The target is peptide-methionine (R)-S-oxide reductase from an insect (Endopterygota), an enzyme that repairs oxidized methionine.

Target sequence: MSTNVCKDDLKIRLTPIQWYVTQEKGTERPFSGCYNKFNGKGTYCCIVCEQELFSSKTKYDSGCGWPAFNEVLDQGRVKLIKDTSLVGGNLLLLMTNPQMIRTEVTCSKCNAHLGHVFNDGPKPNKKRFCINSAAIDFHAETVNED

Starting minibinder, 84 residues: SEEALRREVRRRLEEQRRRLEASGIPNPMAYFFDPKRRQWIPISLSELRALIRMLDRGELSPEAERELREILPQMYTQEEMRQQ

Predicted complex (target, then binder):
């Protein structure tokens, strides 16, 4: 099974904002994403390859302007890449607090850019995965499994 | 000059700090767009105050001060981002 998705097919399938976020590492405007205030029960998947990434059970309102999750479904679902380009004075305001050090989150299967993770989230893990709505797709789960 | 640059950056940071303090929102935030990184960057009032203190102590490089000058004109409060 190939994780190598053809770029021409992606440009046709993805909206401009989905392309900008996942392929060009852009960030959607705060408070603009369709999942920012969304509370549906289910699973959030990568918009590019449909790998399951986050459960609605870990979604919370951080107030930051983007969907926030305190935990990934499984540790292998994402890759974390430290953004060292901010070290040494390029944009020092991100370095005034160690919890502001930005770590990029990408889909482990297709490398789509998803967002960033921070260490100021809820206990016990203190993680806040700040994810662009344009990088994910929601799949509703069956309710009442009694 | 570097001194003129620092004074301009200081003034703009203080303007934004005052806007956040006036908002009446607990723990207010502002947002600016970093065009080099294509990213919206949130900053809290406490972080903005820390940045001003760093500037006053000469702890920012001239490169960081120039970046701030380019970024700060496009800084928006949380309320501004929520509306429209």
């Amino acid at each position: 099974m190939s994780t190598n998705v053809c770029k021409d097919d992606l440009k046709i399938r993805l909206t401009p904002i989905q392309w900008y976020v996942t392929q060009e590492k852009g960030t959607e405007r705060p408070f603009s994403g369709c999942y920012n205030k969304f509370n549906g029960k289910g699973t959030y998947c990568c918009i590019v390859c449909e790998q399951e990434l986050f459960s609605s059970k870990t979604k919370y309102d951080s107030g930051c302007g983007w969907p926030a999750f305190n935990e990934v479904l499984d540790q292998g679902r994402v890759k974390l890449i430290k953004d060292t380009s901010l070290v040494g004075g390029n944009l020092l305001l991100l370095m005034t607090n160690p919890q502001m050090i930005r770590t990029e989150v990408t889909c482990s299967k297709c490398n789509a850019h998803l967002g960033h993770v921070f260490n100021d989230g809820p206990k016990p893990n203190k993680k806040r995965f700040c994810i662009n709505s344009a990088a994910i797709d929601f799949h509703a789960e069956t309710v009442n499994e009694d | 000059s570097e001194e003129a640059l620092r004074r301009e950056v200081r003034r703009r940071l203080e303007e934004q700090r005052r806007r956040l303090e006036a908002s009446g929102i607990p723990n207010p935030m502002a947002y600016f767009f970093d065009p080099k990184r294509r990213q919206w960057i949130p900053i809290s009032l406490s972080e903005l105050r820390a940045l001003i203190r760093m500037l006053d102590r000469g702890e920012l490089s001239p490169e960081a001060e120039r970046e701030l000058r380019e970024i700060l004109p496009q800084m928006y409060t949380q309320e501004e981002m929520r509306q429209q």

The site consists mostly of loops. It includes the target's Pro30, Phe31 and Trp66, a leucine-rich stretch around Leu93, and charged residues such as Glu24 and Arg29. All structures and outcomes here come from prediction, not measurement. Each design adds binder mutations to the incumbent, the best design so far, and replaces it only by ranking higher.

## Design 1: positions 37 and 40

Mutating arginine 37 to leucine and tryptophan 40 to serine sends computed binding far down. Arg37 forms a salt bridge with the target's Asp83, while Trp40 lies against its Thr27, Arg29, Pro30 and Trp66. Losing the charge, the ring or both could be responsible, but the variant cannot be placed reliably.

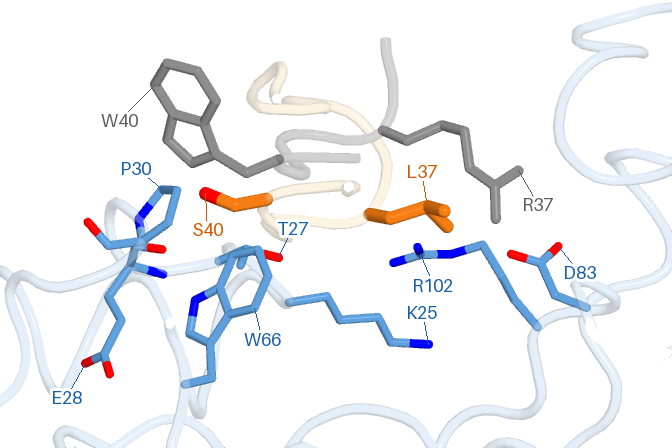
Arginine 37 to leucine and tryptophan 40 to serine, overlaid on the earlier pose, with old side chains gray, new ones orange and target residues, including Trp66 and Asp83, blue. Here and below, any dashes link polar atoms that lie close in one sampled model; only those that persist from model to model count as bonds in the text.

## Design 2: positions 68 and 83

With leucine 68 to arginine and glutamine 83 to arginine, the ranking hardly moves. Arg68 gains hydrogen bonds to the target backbone at Ser85 and Leu86, while position 83 stays unengaged. The pose shifts and the binder's Trp40 leaves target Trp66, perhaps cancelling the gain.

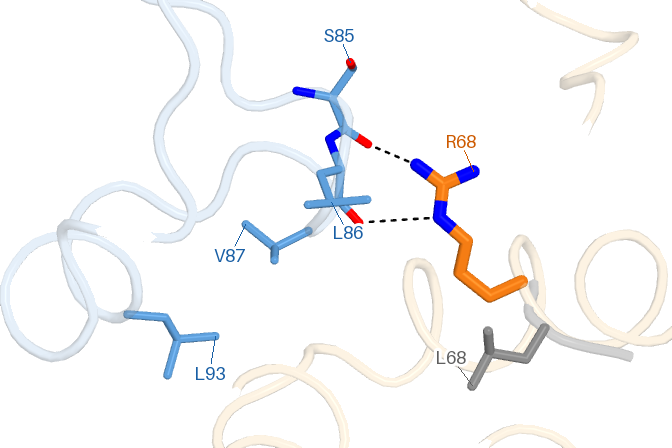
Leucine 68 to arginine, with target Ser85, Leu86 and Leu93.

## Design 3: position 27

Asparagine 27 to methionine ranks higher and gives a new incumbent. This loop position, previously without a stable partner, now rests against the target's Asp120 and Arg128. A longer, flexible side chain probably bridges the gap, and even charged residues offer carbon atoms for packing.

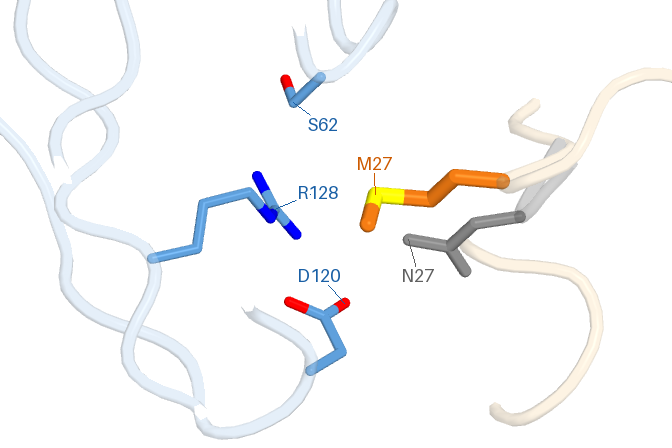
Asparagine 27 to methionine in the new pose, with target Ser62, Asp120 and Arg128.

## Design 4: position 53

Arginine 53 to histidine leaves computed binding about level. A hydrogen bond from the binder's second helix to target Gln99 disappears, possibly offset by new contacts elsewhere with target Asn90 and Leu93.

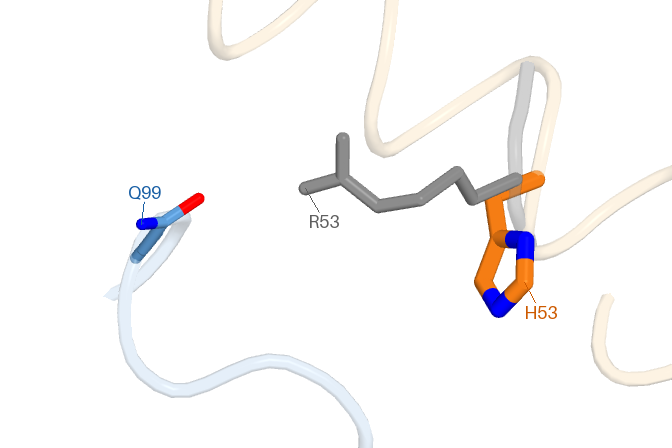
Arginine 53 to histidine, with target Gln99.

## Design 5: positions 37 and 43

Arginine 37 to tyrosine with isoleucine 43 to aspartate is computed to be highly unfavorable. In the incumbent, Arg37 hydrogen-bonds to the backbone of target Leu86, and Ile43 grazes target Arg102. The variant has no dependable pose to explain the fall, though aspartate generally suits a strand less well than isoleucine does.

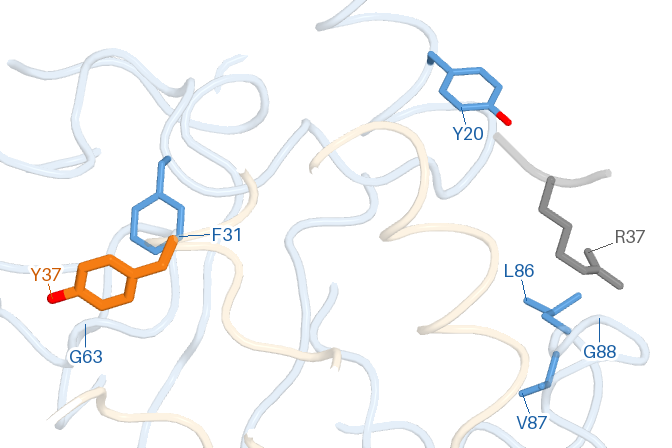
Arginine 37 to tyrosine, overlaid on the earlier pose, with target Leu86, Val87 and Gly88.

## Design 6: position 39

Glutamine 39 to arginine makes little difference to the ranking. Both residues hydrogen-bond to the backbone of target Lys25. Arginine gives up packing against target Gly26 and Thr27 for a hydrogen bond to Ser85, apparently an even trade.

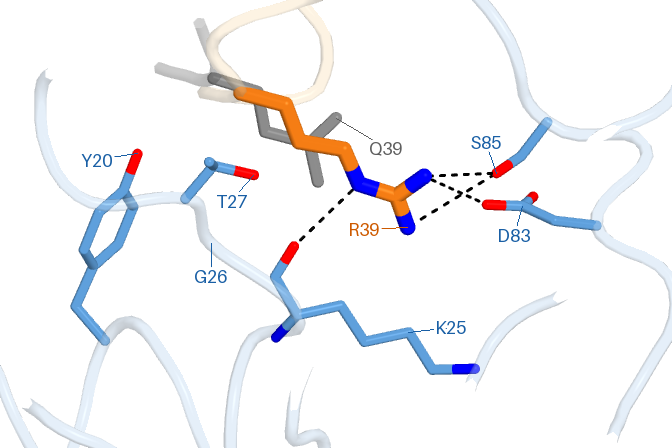
Glutamine 39 to arginine, with target Lys25, Thr27 and Ser85.

## Design 7: position 84

Computed binding goes down on changing glutamine 84 to aspartate. The binder's last residue exchanges a hydrogen bond to target Arg29 for packing and a salt bridge with it. That looks complementary, so the contacts do not explain the loss.

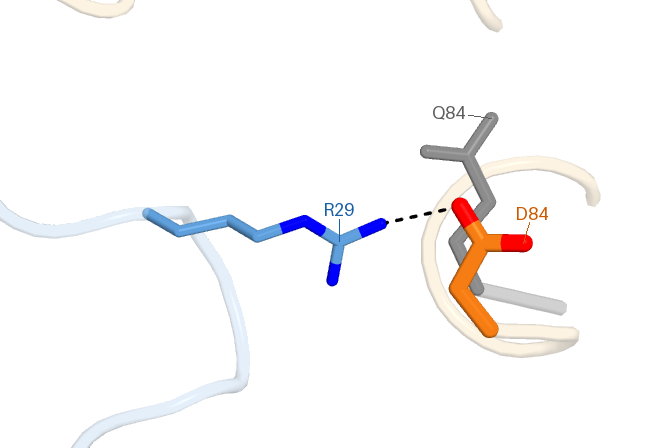
Glutamine 84 to aspartate, with target Arg29.

## Design 8: positions 41 and 82

Together, isoleucine 41 to valine and arginine 82 to glutamate are expected to hurt. Position 41 still skims target Arg102, and Glu82 keeps contact with target Phe31 while removing a like charge near Lys37. Indirect losses may outweigh that relief: the binder's Leu51 leaves target Met100, and its Gln78 loses a hydrogen bond to target Gly63.

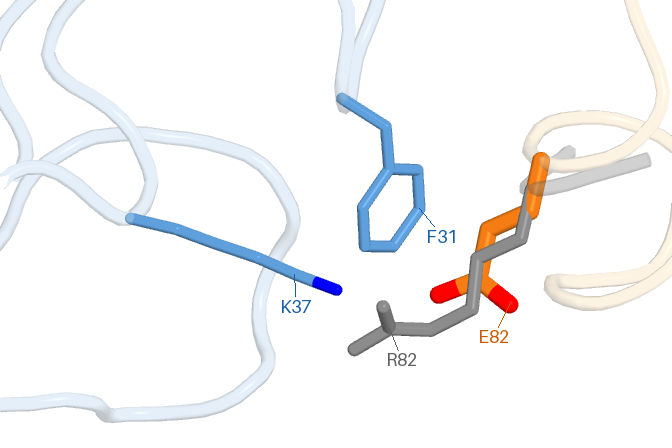
Arginine 82 to glutamate, with target Phe31 and Lys37.

## Design 9: position 78

Glutamine 78 to arginine ranks lower. This residue of the fourth helix still meets target Phe31, but loses its hydrogen bond to the Gly63 backbone and brings positive charge near Lys37. A shorter, neutral side chain seems to fit better.

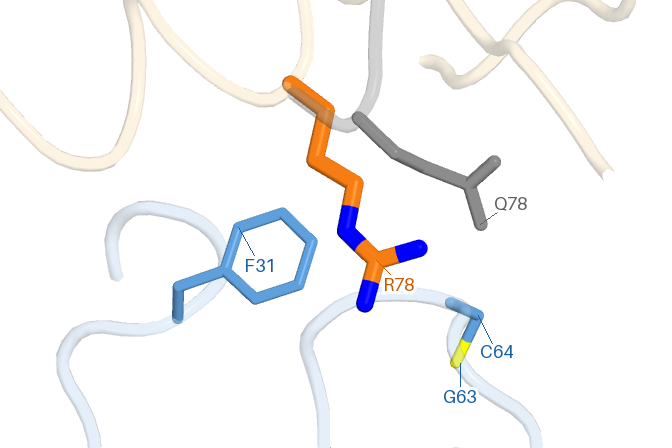
Glutamine 78 to arginine, with target Phe31, Gly63 and Cys64.

## Design 10: positions 31 and 60

Tyrosine 31 to isoleucine, paired with leucine 60 to isoleucine, is computed to be unfavorable. From the first strand, Tyr31 contacts the target's Pro30, Phe31, Cys64 and Trp66 and hydrogen-bonds to the Cys64 backbone, whereas Ile31 reaches only Pro30. Position 60 remains marginal, so the missing ring is the likelier cause, though it is not tested alone.

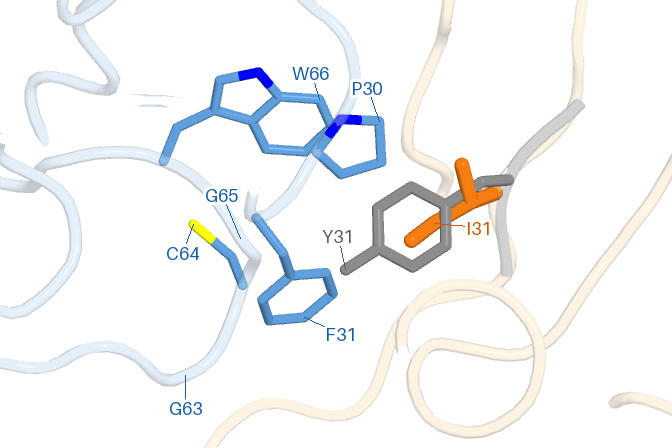
Tyrosine 31 to isoleucine, with target Pro30, Phe31, Cys64 and Trp66.

## Design 11: position 27

Changing methionine 27 to tryptophan brings computed binding down. The ring keeps target Asp120 and picks up Ser62, but loses Arg128. Rigid bulk may follow this surface less well than a flexible chain.

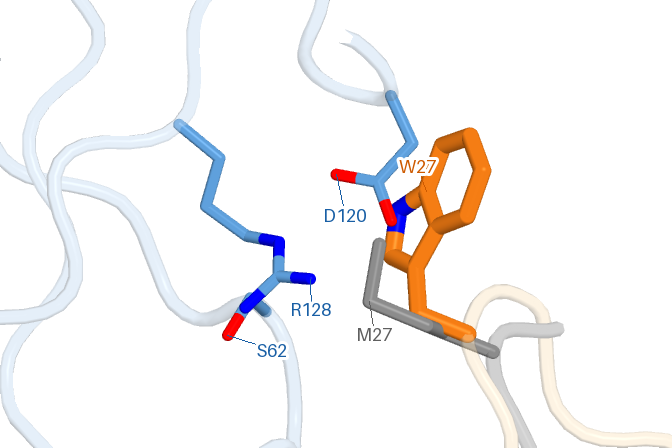
Methionine 27 to tryptophan, with target Ser62, Asp120 and Arg128.

## Design 12: positions 25 and 40

Isoleucine 25 to tyrosine with tryptophan 40 to tyrosine is expected to help, and both mutations carry forward. Tyr40, on the second strand, preserves packing against target Arg29 and Pro30 and adds a hydrogen bond to Arg29. Its neighbor Gln39 switches hydrogen bonding from target Lys25 to Tyr20 and Thr27. Position 25 makes no lasting contact either way, which suggests, without proving, that Tyr40 matters more.

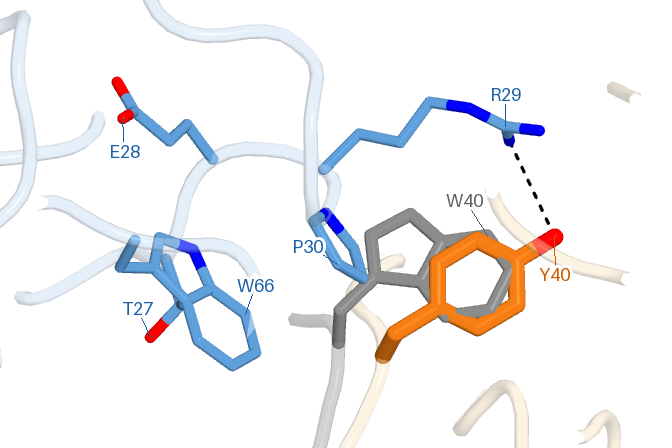
Tryptophan 40 to tyrosine, with target Arg29, Pro30 and Trp66.

## Design 13: positions 59 and 63

The ranking holds roughly steady after glutamate 59 to glutamine and glutamate 63 to aspartate. Position 59 loses a faint contact with target Thr96, and position 63 withdraws from target Leu92 to brush Asn90. Both appear peripheral.

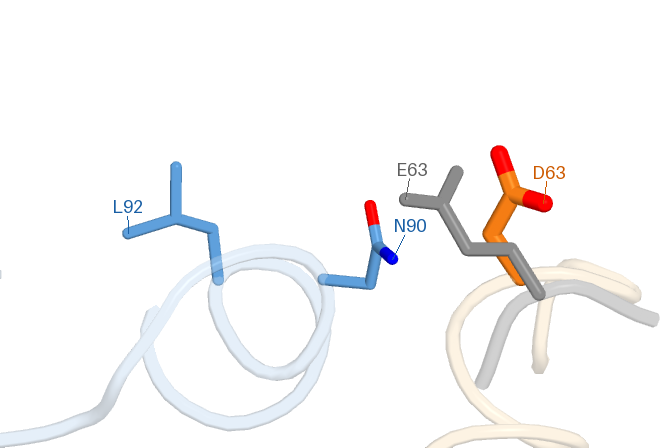
Glutamate 63 to aspartate, with target Asn90 and Leu92.

## Design 14: positions 42 and 64

With proline 42 to glutamine and alanine 64 to glutamate, computed binding goes up, making this the incumbent. Gln42 retains proline's contacts with target Trp66 and Arg102, reaches Phe118 and hydrogen-bonds to Arg128. Where Ala64 touches only target Leu93, Glu64 also meets Leu92 and hydrogen-bonds to Thr96 and Asn97. Both longer side chains add packing and a polar tip, and either could account for the gain.

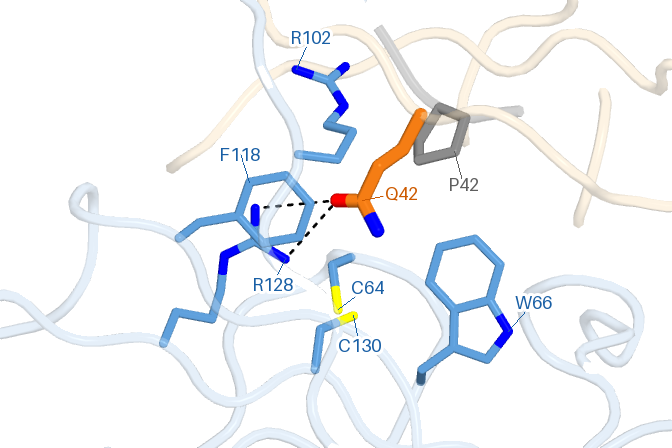
Proline 42 to glutamine, with target Trp66, Arg102, Phe118 and Arg128.

## Design 15: positions 60 and 82

Leucine 60 to tyrosine with arginine 82 to histidine ranks far lower. Tyr60 settles against target Leu93, which leucine only grazes, and His82 keeps target Phe31. However, the binder's Glu64 and Glu67 lose hydrogen bonds to target Thr96, Asn97 and Leu93. The bulky tyrosine may displace their helix, but histidine could also contribute.

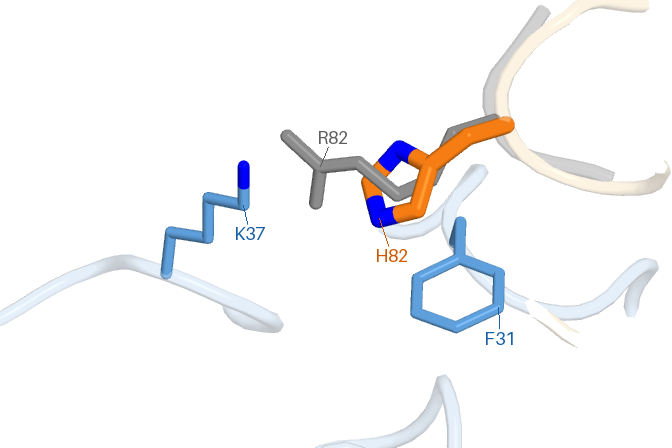
Arginine 82 to histidine, with target Phe31 and Lys37.

## Design 16: position 68

Leucine 68 to glutamine is expected to hurt. The side chain moves from target Leu93 to Asn90, and despite new packing elsewhere, the binder's Glu64 loses its hydrogen bonds. Leu68, unengaged when design 2 replaces it, now seems to help seat the third helix.

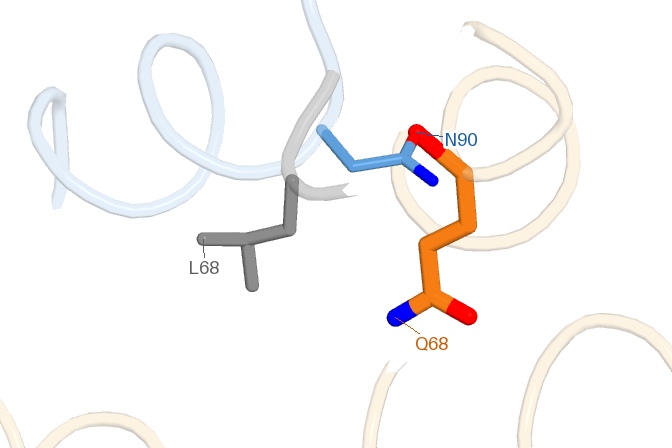
Leucine 68 to glutamine in the new pose, with target Asn90.

## Design 17: positions 40 and 78

Combining tyrosine 40 to tryptophan with glutamine 78 to arginine lowers computed binding. Both positions keep their partners, this time including the hydrogen bond to target Gly63, so local contacts explain little. Farther away, the binder's Glu64 again loses its hydrogen bonds, which may contribute.

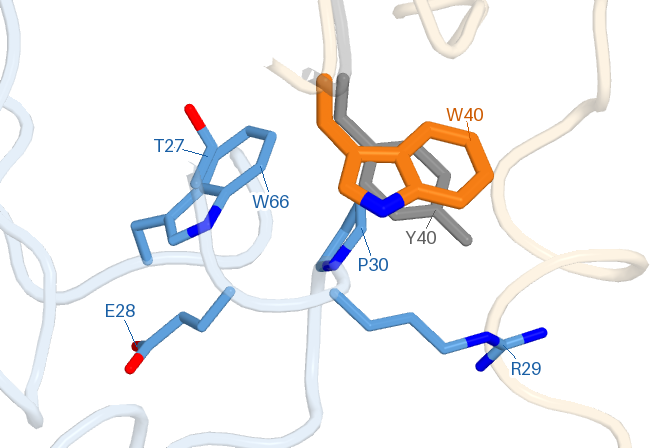
Tyrosine 40 to tryptophan, with target Thr27, Arg29, Pro30 and Trp66.

## Design 18: position 31

Tyrosine 31 to histidine ranks about even with the incumbent, which stays. Histidine loses target Phe31 but keeps Pro30, Trp66 and the hydrogen bond to the Cys64 backbone. Unlike isoleucine, it offers a flat ring with a polar group, which may be what this position needs.

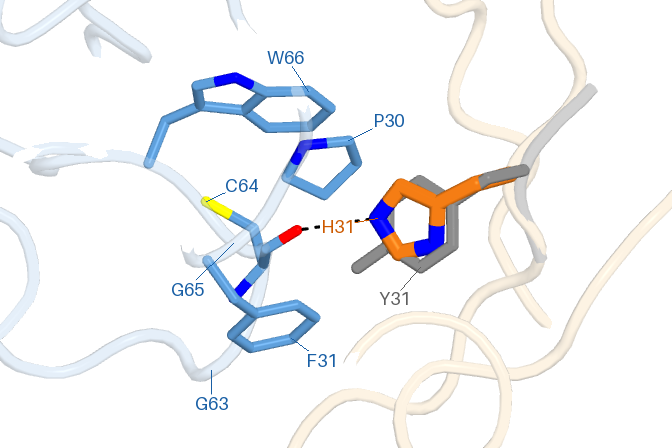
Tyrosine 31 to histidine, with target Pro30, Phe31, Cys64 and Trp66.

## What the predictions favor

Design 14 is the best overall, ranking far higher than the start with a confidently predicted interface. It carries isoleucine 25 to tyrosine, asparagine 27 to methionine, tryptophan 40 to tyrosine, proline 42 to glutamine and alanine 64 to glutamate.

Final sequence: SEEALRREVRRRLEEQRRRLEASGYPMPMAYFFDPKRRQYIQISLSELRALIRMLDRGELSPEEERELREILPQMYTQEEMRQQ

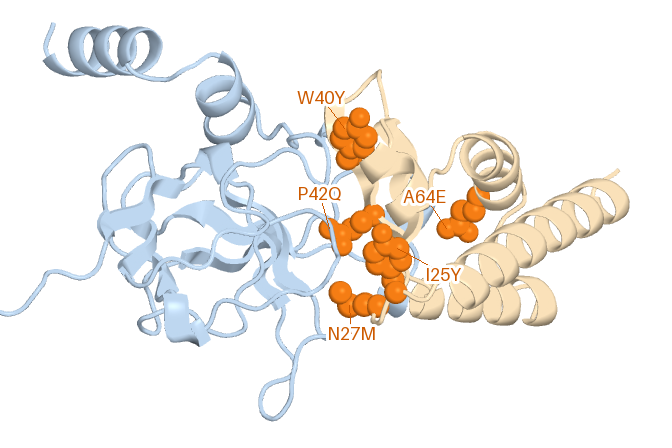
The final complex, with the target pale blue, the binder pale orange and side chains that differ from the start as orange spheres.

Against the target's Pro30 and Trp66, the predictions favor rings that can hydrogen-bond: tyrosine or histidine at binder position 31 and probably tyrosine at 40. Toward target Arg128, they favor flexible reach, with methionine at 27 and glutamine at 42. Along the leucine-rich stretch, they favor leucine at 68 beside hydrogen-bonding glutamates at 64 and 67, although the gains at 42 and 64 are only seen together. Over target Phe31, they favor keeping the binder's Gln78 and Arg82.

The predictions argue against tryptophan at 27, glutamine at 68, arginine at 78 and aspartate at 84. Less certainly, paired mutations warn against losing the rings at 31 or 40, replacing Arg37, or placing aspartate at 43 or tyrosine at 60. Better charge pairing alone is an unreliable guide here, and a new contact is best weighed against the hydrogen bonds and packing lost elsewhere.